# Redesigning a helical minibinder against a Bacillales ABM domain-containing protein

## The starting design and how it sits

The target is an ABM domain-containing protein from Bacillales; the sequence below may be one domain of it. All structures and outcomes here are computed, not measured: the effect of each sequence change is inferred from how favorably a structure prediction model rates the interface. Whether any of these designs really binds is unknown.

Target sequence: MMKLQVALFNWLQIHIVSEQRPDDGAAKETVQFFETILKEDHQLTSFEACLDGSDERYVITYWRDEEMSTEVFDREDAERLWQDIEANPKYNE

Starting binder sequence: SPALASILRAFKRVIEGLRAIARLFGRNDLYDELEEVLEEVDDEDGDYEEVMEEVREILDEMLRRDGDAFGSFFDYDEFLEVEEELREFLRRRR

Here is the predicted structure of the unmutated complex.
């Protein structure tokens, strides 16, 4: 079973890609897979991500029913997948 | 059997994850192969040893060609645990 912190980070990375490419069905399918892990394996009912006040870190707010928690990731780390895809045309063909 | 069903559900989750990642990295050929693998898992007469071999071959190809980016998304330890559970179940059936 994928640990929660790993699943949140993977979800965040793909979520950023999907936001930059709203018509990319492959990114959307991958987002849905990690959302299934979050919901089924970790019982999350909702989750969202936003940049913090410094714009240097992403804060994921997630809920298990009424219980709220947060996880924080460096922006550079979270956006690296998007940057790799943008820089490498083999992923855009 | 309830035990087999539980093991196969976990194995399908691994295969579905590999399939999504394959498409993300532009490997529609591997995506299509993994869809066929999933159909074999759902088949009442499915050959689960063949399924395990096919998944391992696809995984090895993805790790060889896209390993740095791919490896961060794929839970290889979970794959090994689930594969061993399936092998153990099949061994007991012989």
């Amino acid at each position: 079973m994928m640990k929660l912190q790993v699943a949140l980070f993977n979800w965040l990375q793909i979520h950023i890609v999907s936001e930059q490419r709203p018509d990319d069905g492959a990114a959307k399918e991958t987002v849905q897979f990690f959302e299934t892990i979050l919901k089924e394996d970790h019982q999350l009912t909702s989750f969202e991500a936003c940049l913090d006040g410094s714009d240097e870190r992403y804060v994921i707010t997630y809920w298990r029913d009424e219980e709220m928690s947060t996880e924080v990731f460096d922006r550079e780390d979270a956006e690296r997948l998007w940057q790799d895809i943008e820089a490498n045309p083999k992923y855009n063909e | 059997s309830p035990a087999l069903a539980s093991i196969l559900r976990a194995f399908k989750r691994v295969i579905e994850g590999l399939r999504a990642i394959a498409r993300l990295f532009g490997r529609n050929d591997l995506y299509d192969e993994l869809e066929e693998v999933l159909e074999e898992v759902d088949d009442e007469d499915g050959d689960y040893e063949e399924v395990m071999e096919e998944v391992r071959e696809i995984l090895d190809e993805m790790l060889r060609r896209d390993g740095d980016a791919f490896g961060s998304f794929f839970d290889y330890d979970e794959f090994l645990e689930v594969e061993e559970e399936l092998r153990e179940f099949l061994r007991r059936r012989r």

The binder is a 94-residue bundle of helices, and its first helix does much of the modelled work. There, binder Arg13 forms salt bridges with target Glu40 and Asp41, and Arg23 pairs with target Glu29 while resting on Ala26. Between them, Ala20 meets Thr30. Leu24 lies against Ile14, and Phe25 against Tyr91.

The other helices add to this. Tyr31 on helix 2 reaches Glu29. On helix 3, Asp66 pairs with Lys90, and Phe73 sits among Asn10, Gln13, Ile14, Phe34 and Leu81. Glu78 on helix 4 covers Met1. The target thus offers greasy patches, mostly on its helices, bordered by charged residues.

Each trial changes the parent sequence, meaning the best design so far. A variant becomes the new parent only if it is predicted to be better.

## Trial 1: p.Arg19His with p.Ser72Gln

Arg19, on helix 1 of the binder, has no steady contact with the target. Ser72, on helix 3, only grazes target Asn10. Due to p.Arg19His and p.Ser72Gln, the predicted interaction is undisturbed, and the parent sequence is kept. His19 comes just within reach of Glu29. Gln72 hydrogen-bonds to Asn10 through its backbone and also to Gln13. The longer polar side chain probably suits this polar spot, but the added contacts bring no predicted gain.

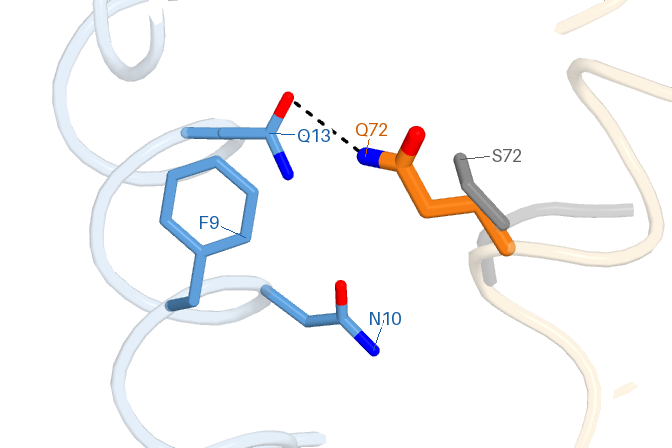
Close-up of p.Ser72Gln, with the old side chain in gray, the new one in orange and target residues Phe9, Asn10 and Gln13 in blue. Only one of the repeated predictions is pictured each time, with dashes for its possible hydrogen bonds; the discussion ignores those that don't recur across predictions.

## Trial 2: p.Arg23Val

Arg23 lies on helix 1, where it rests on target Ala26 and forms a salt bridge with Glu29. If we introduce p.Arg23Val, what we will see, by prediction, is steady binding. The parent sequence stays in place. Val23 still covers Ala26 but, being uncharged, gives up the salt bridge. Tyr31 also loses its packing against Glu29, while Asp66 gains contact with Tyr91. The likely reading is that the Arg23 charge pair contributes little overall.

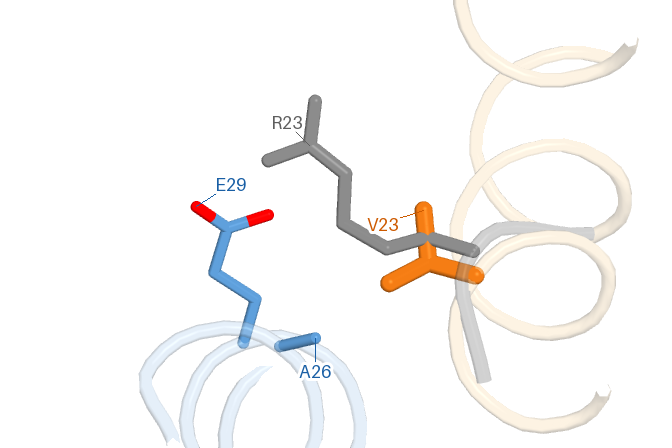
Close-up of p.Arg23Val with target residues Ala26 and Glu29.

## Trial 3: p.Arg13Tyr

Arg13, near the start of helix 1, forms salt bridges with target Glu40 and Asp41. As a variant of the running best, p.Arg13Tyr is predicted to be a weaker binder of the target, so the parent sequence is retained. The variant is not placed with confidence, and no new contacts can be read from it. A plausible reason is that tyrosine, though large, has no positive charge to offer two acidic residues.

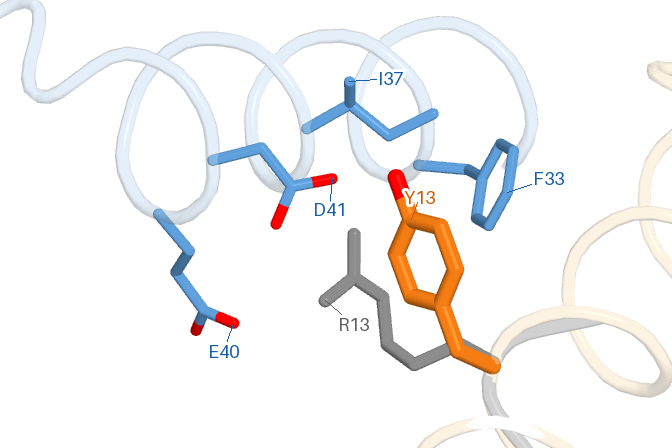
Close-up of p.Arg13Tyr, laid onto the earlier design's pose, with target residues Phe33, Ile37, Glu40 and Asp41.

## Trial 4: p.Glu16Met with p.Gly17Phe

Glu16 and Gly17 are neighbors on helix 1, and both make only slight contact with target Phe33. Predicted effect on affinity, p.Glu16Met with p.Gly17Phe: none expected. The parent sequence does not change. Met16 now lies against Phe33, and Phe17 against Phe33 and Phe34. Elsewhere, Arg65 and Glu78 gain hydrogen bonds to Lys90 and Met2, Asp66 meets Tyr91, and Tyr31 loses its packing on Glu29. Greasy side chains should suit the two phenylalanines, yet the contacts do not explain why so much extra touching earns nothing.

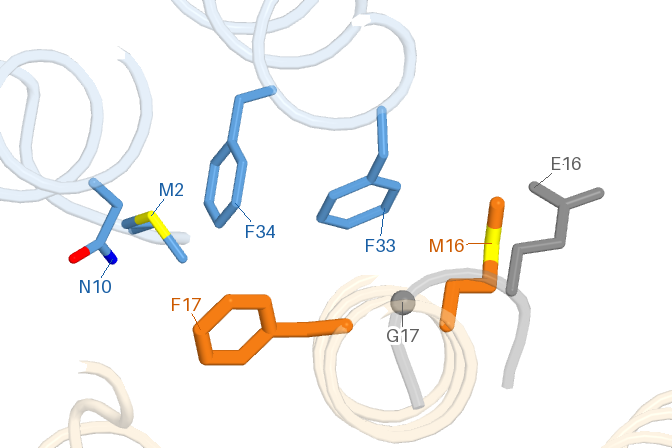
Close-up of p.Gly17Phe and p.Glu16Met with target residues Met2, Asn10, Phe33 and Phe34.

## Trial 5: p.Leu24Phe with p.Tyr31Glu

Leu24, on helix 1, touches target Ile14. Tyr31, on helix 2, packs against Glu29 and hydrogen-bonds to it. Due to p.Leu24Phe and p.Tyr31Glu, the predicted interaction is undisturbed, and the parent sequence carries on. Phe24 reaches Ile14, Val17, Ala27 and Ile85, while Glu31 has no steady contact. A larger apolar ring can plausibly cover more of this greasy patch, whereas a glutamate is poorly suited to sit beside Glu29. The two effects may offset each other, but the pair cannot show that.

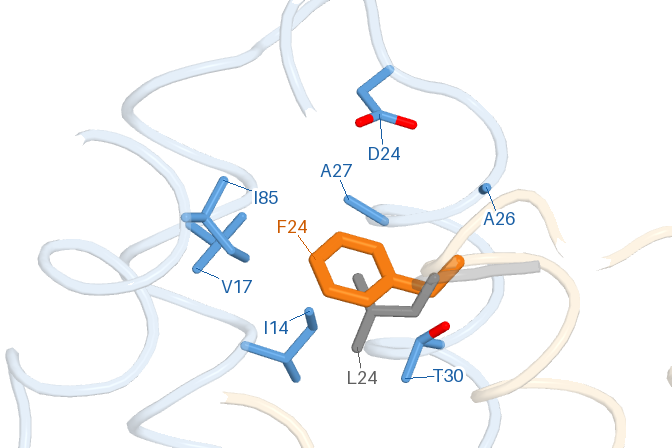
Close-up of p.Leu24Phe with target residues Ile14, Val17, Asp24, Ala26, Ala27, Thr30 and Ile85.

## Trial 6: p.Ser6Met with p.Leu24Phe

Ser6, early in helix 1, has no steady contact with the target, and Leu24 again starts out against Ile14. If we introduce p.Ser6Met and p.Leu24Phe, what we will see is looser predicted binding. The parent sequence is not replaced. The model is unsure how this variant docks, so the contacts cannot explain the drop. Phe24 also occurs in the previous trial without a predicted loss, so it need not be the cause here, but this pair does not separate the two substitutions.

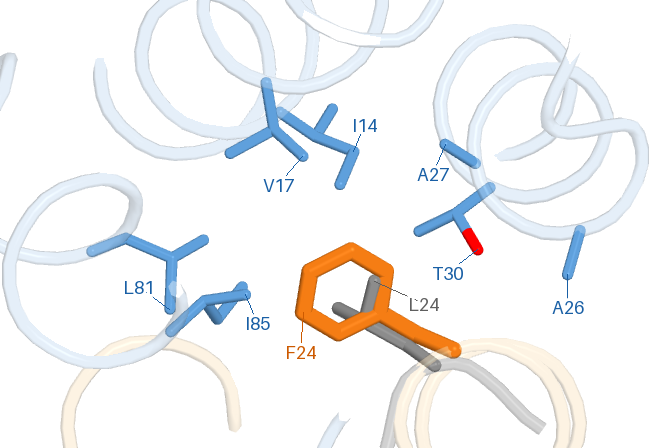
Close-up of p.Leu24Phe with target residues Ile14, Val17, Ala26, Ala27, Thr30, Leu81 and Ile85.

## Trial 7: p.Arg23Phe with p.Phe73Arg

Arg23 pairs with target Glu29 and covers Ala26. Phe73, on helix 3, packs among Asn10, Gln13, Ile14, Phe34 and Leu81. As a variant of the running best, p.Arg23Phe with p.Phe73Arg is predicted to be an equally effective binder of the target, and the parent sequence holds. The binder settles in a different position. Phe23 now touches Ile14, Ala26, Ala27 and Thr30, while Arg73 keeps only a hydrogen bond to Asn10. The new apolar contacts of Phe23 may make up for those lost at position 73. Because the whole binder moves, this says little about either residue alone.

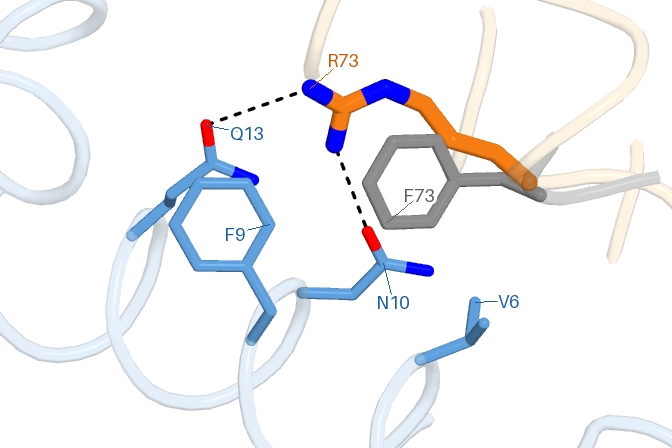
Close-up of p.Phe73Arg, with the old binder laid onto the new pose, and target residues Val6, Phe9, Asn10 and Gln13.

## Trial 8: p.Arg13Val

Position 13 comes up again, with Arg13 still bridging target Glu40 and Asp41. Predicted effect on affinity, p.Arg13Val: detrimental. The parent sequence remains. As with tyrosine at this position, the variant has no trustworthy placement. Valine is small and uncharged, so it cannot replace the salt bridges, which is the likeliest reason for the loss.

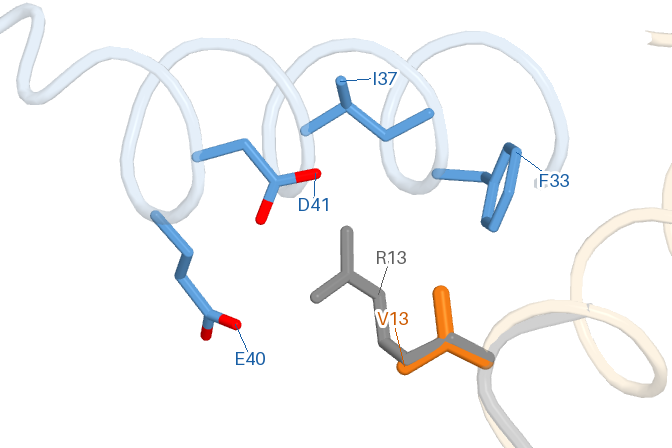
Close-up of p.Arg13Val, laid onto the earlier design's pose, with target residues Phe33, Ile37, Glu40 and Asp41.

## Trial 9: p.Arg13Asn with p.Arg23Trp

Both arginines face acidic residues of the target: Arg13 meets Glu40 and Asp41, and Arg23 meets Glu29 while also covering Ala26. Due to p.Arg13Asn and p.Arg23Trp, the predicted interaction is undermined, and the parent sequence is left as it is. No reliable contacts are available for the variant. Asparagine is polar but carries no charge, so the loss of the Arg13 salt bridges may contribute. The share due to Trp23 cannot be isolated.

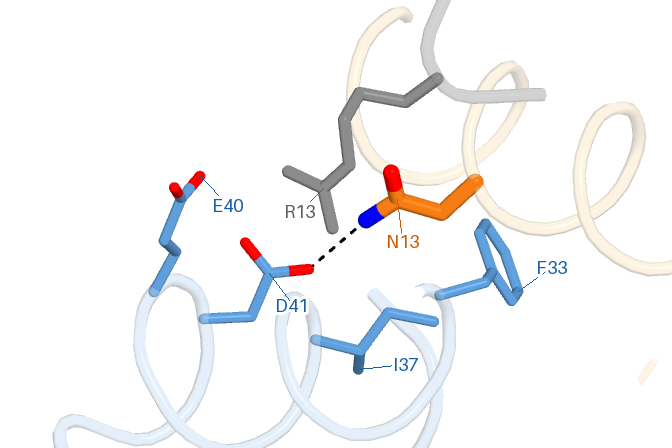
Close-up of p.Arg13Asn with target residues Phe33, Ile37, Glu40 and Asp41.

## Trial 10: p.Ala20Gln

Ala20, midway along helix 1, packs against target Thr30 and hydrogen-bonds to it through its backbone. If we introduce p.Ala20Gln, what we will see is tighter predicted binding. This variant becomes the new parent sequence. Gln20 lies against Phe33, while the listed contacts with Thr30 disappear, as do those of Tyr31 with Glu29. The longer side chain probably covers more of the target surface, though the tally of contacts does not itself account for the gain.

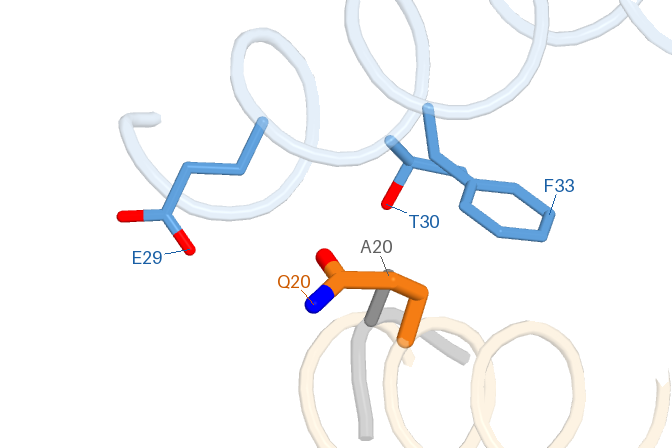
Close-up of p.Ala20Gln with target residues Glu29, Thr30 and Phe33.

## Trial 11: p.Leu24Phe with p.Glu78Asn

In the new parent, Leu24 touches target Ile14 and Ala27. Glu78, on helix 4, packs on Met1 and its side chain hydrogen-bonds to that residue's backbone. As a variant of the running best, p.Leu24Phe with p.Glu78Asn is predicted to be a stronger binder of the target, and it becomes the parent sequence. Phe24 spans Ile14, Val17, Ala27, Leu81 and Ile85, while Asn78 keeps both contacts with Met1. The broader apolar coverage by Phe24 is a reasonable explanation, but the two substitutions arrive together and the credit stays shared.

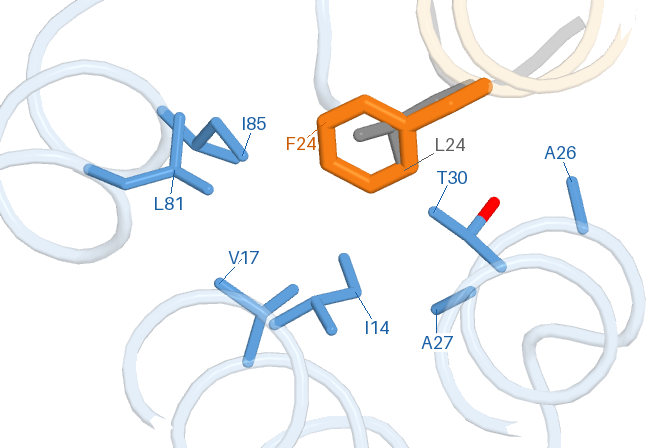
Close-up of p.Leu24Phe with target residues Ile14, Val17, Ala26, Ala27, Thr30, Leu81 and Ile85.

## Trial 12: p.Phe24Glu

Phe24 now sits against five apolar target residues: Ile14, Val17, Ala27, Leu81 and Ile85. Predicted effect on affinity, p.Phe24Glu: strongly detrimental. The parent sequence keeps its phenylalanine. The variant cannot be docked with any assurance. The probable reason is simple: a negatively charged side chain is a poor match for a greasy pocket.

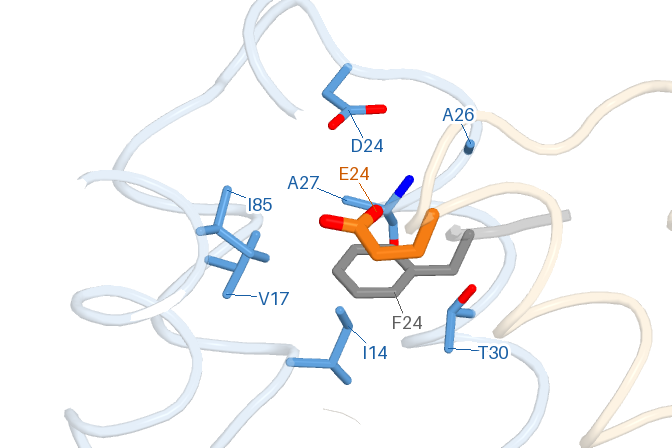
Close-up of p.Phe24Glu with target residues Ile14, Val17, Asp24, Ala26, Ala27, Thr30 and Ile85.

## Trial 13: p.Phe73Tyr

Phe73 packs on target Asn10, Ile14, Phe34 and Leu81, and its backbone hydrogen-bonds to Asn10. Due to p.Phe73Tyr, the predicted interaction is severely undermined, and the parent sequence stands. Again, the model gives no dependable arrangement. Tyrosine adds just one hydroxyl group to the ring, so extra polarity or bulk beside apolar neighbors may be the problem. Without reliable contacts, the size of the drop remains unexplained.

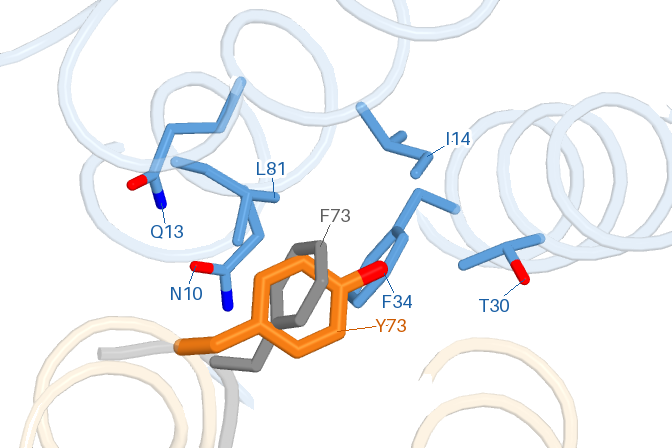
Close-up of p.Phe73Tyr with target residues Asn10, Gln13, Ile14, Thr30, Phe34 and Leu81.

## Trial 14: p.Gln20Ala

Gln20 now touches target Glu29, Thr30 and Phe33. This substitution restores the alanine of the starting design, but in the present parent. If we introduce p.Gln20Ala, what we will see is looser predicted binding, so the parent sequence keeps Gln20. Ala20 regains the backbone hydrogen bond to Thr30 and still meets Phe33, but its packing on Glu29 and Thr30 is gone. The shorter side chain probably covers too little of the surface, which agrees with the opposite exchange in Trial 10.

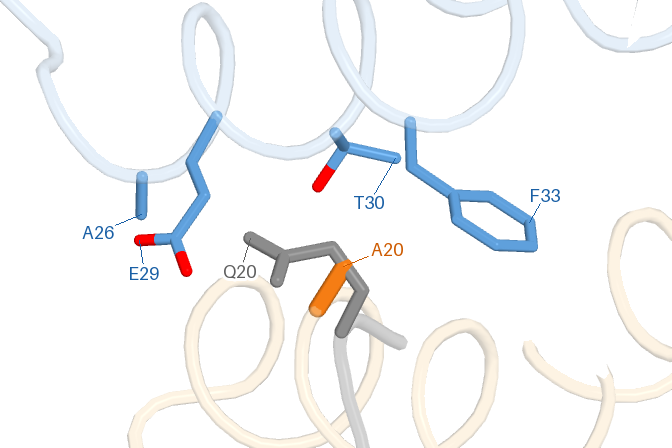
Close-up of p.Gln20Ala with target residues Ala26, Glu29, Thr30 and Phe33.

## Trial 15: p.Phe73Ile

Phe73 still packs on target Asn10, Ile14, Phe34 and Leu81, with its backbone hydrogen-bonded to Asn10. As a variant of the running best, p.Phe73Ile is predicted to be a far stronger binder of the target, and it becomes the parent sequence. Ile73 keeps the backbone hydrogen bond and packs on Gln13 and Ile14, while Phe24 gains contact with Thr30. Isoleucine is apolar and less bulky than either aromatic residue, so it may simply fit better. The contacts alone do not explain so large a gain, since those with Phe34 and Leu81 are lost.

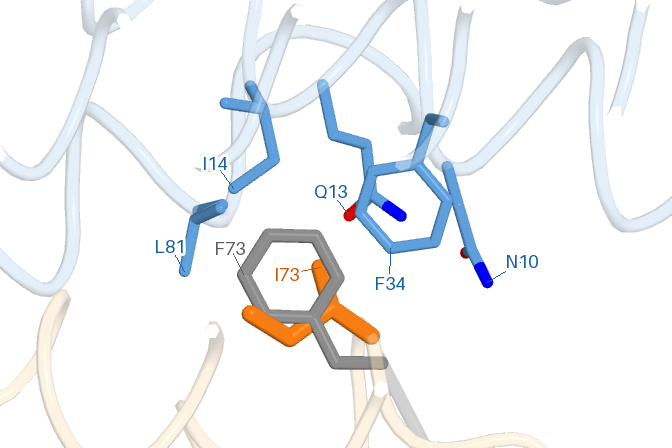
Close-up of p.Phe73Ile with target residues Asn10, Gln13, Ile14, Phe34 and Leu81.

## Trial 16: p.Asp66His

Asp66, on helix 3, forms a salt bridge with target Lys90, and it both hydrogen-bonds to and packs against Tyr91. Predicted effect on affinity, p.Asp66His: none expected. The parent sequence is unchanged. His66 merely skims Tyr91, and Phe24 loses Thr30, while Ser72 gains a hydrogen bond to Gln13. Histidine lacks the negative charge that pairs with Lys90, so that salt bridge is probably not essential here.

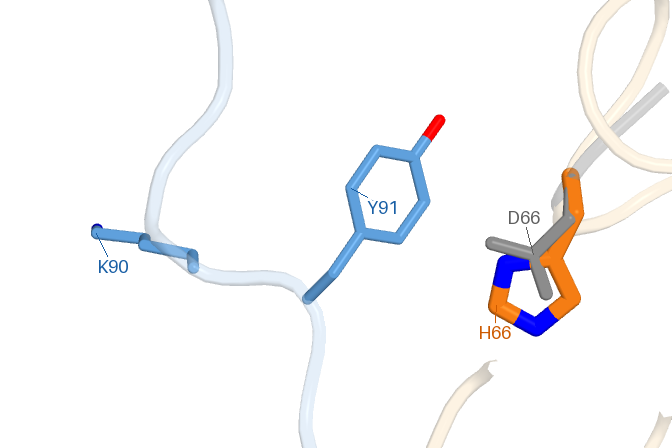
Close-up of p.Asp66His with target residues Lys90 and Tyr91.

## The best design

The best design overall is the one from Trial 15. It differs from the starting design by p.Ala20Gln, p.Leu24Phe, p.Phe73Ile and p.Glu78Asn, and is predicted to bind far better.

Final binder sequence: SPALASILRAFKRVIEGLRQIARFFGRNDLYDELEEVLEEVDDEDGDYEEVMEEVREILDEMLRRDGDAFGSIFDYDNFLEVEEELREFLRRRR

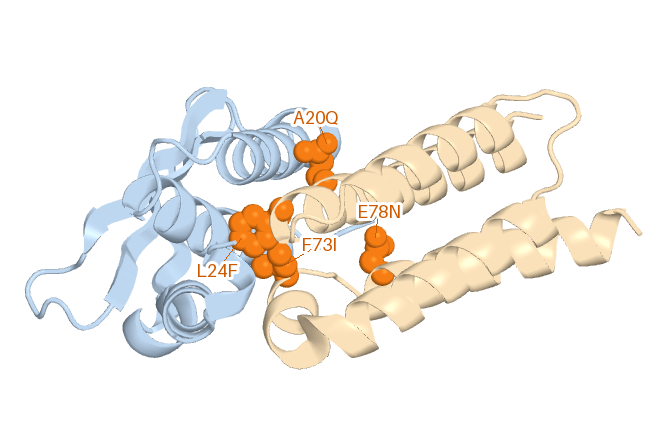
The whole final complex, with the target in pale blue, the binder in pale orange and the side chains at positions 20, 24, 73 and 78 as orange spheres.

## What this target wants from a binder

The predictions favor a first helix with a positive charge at one end and a greasy center. Position 13 calls for arginine, facing target Glu40 and Asp41. Tyrosine and valine each cost predicted binding there, and asparagine does so alongside a second change.

Position 24 calls for a large apolar side chain against Ile14, Val17, Ala27, Leu81 and Ile85. Glutamate is strongly disfavored. Phenylalanine is part of a predicted improvement, but its advantage over leucine is never tested alone, and its results vary with its partners.

Position 20 favors glutamine over alanine, in both directions of the exchange. Position 73, near Asn10, Gln13 and Ile14, favors compact, apolar isoleucine over phenylalanine, and tyrosine is best avoided. Arginine is tolerated there only in a paired change that moves the binder.

Other positions are more forgiving. Arg23 can become valine, and Asp66 histidine, with little predicted cost despite the lost salt bridges. Asparagine at position 78 keeps the contacts with Met1, but its own contribution is unknown. The wider lesson is that neither a salt bridge nor a longer list of contacts guarantees a predicted gain: the charge at position 13 matters, while others can go.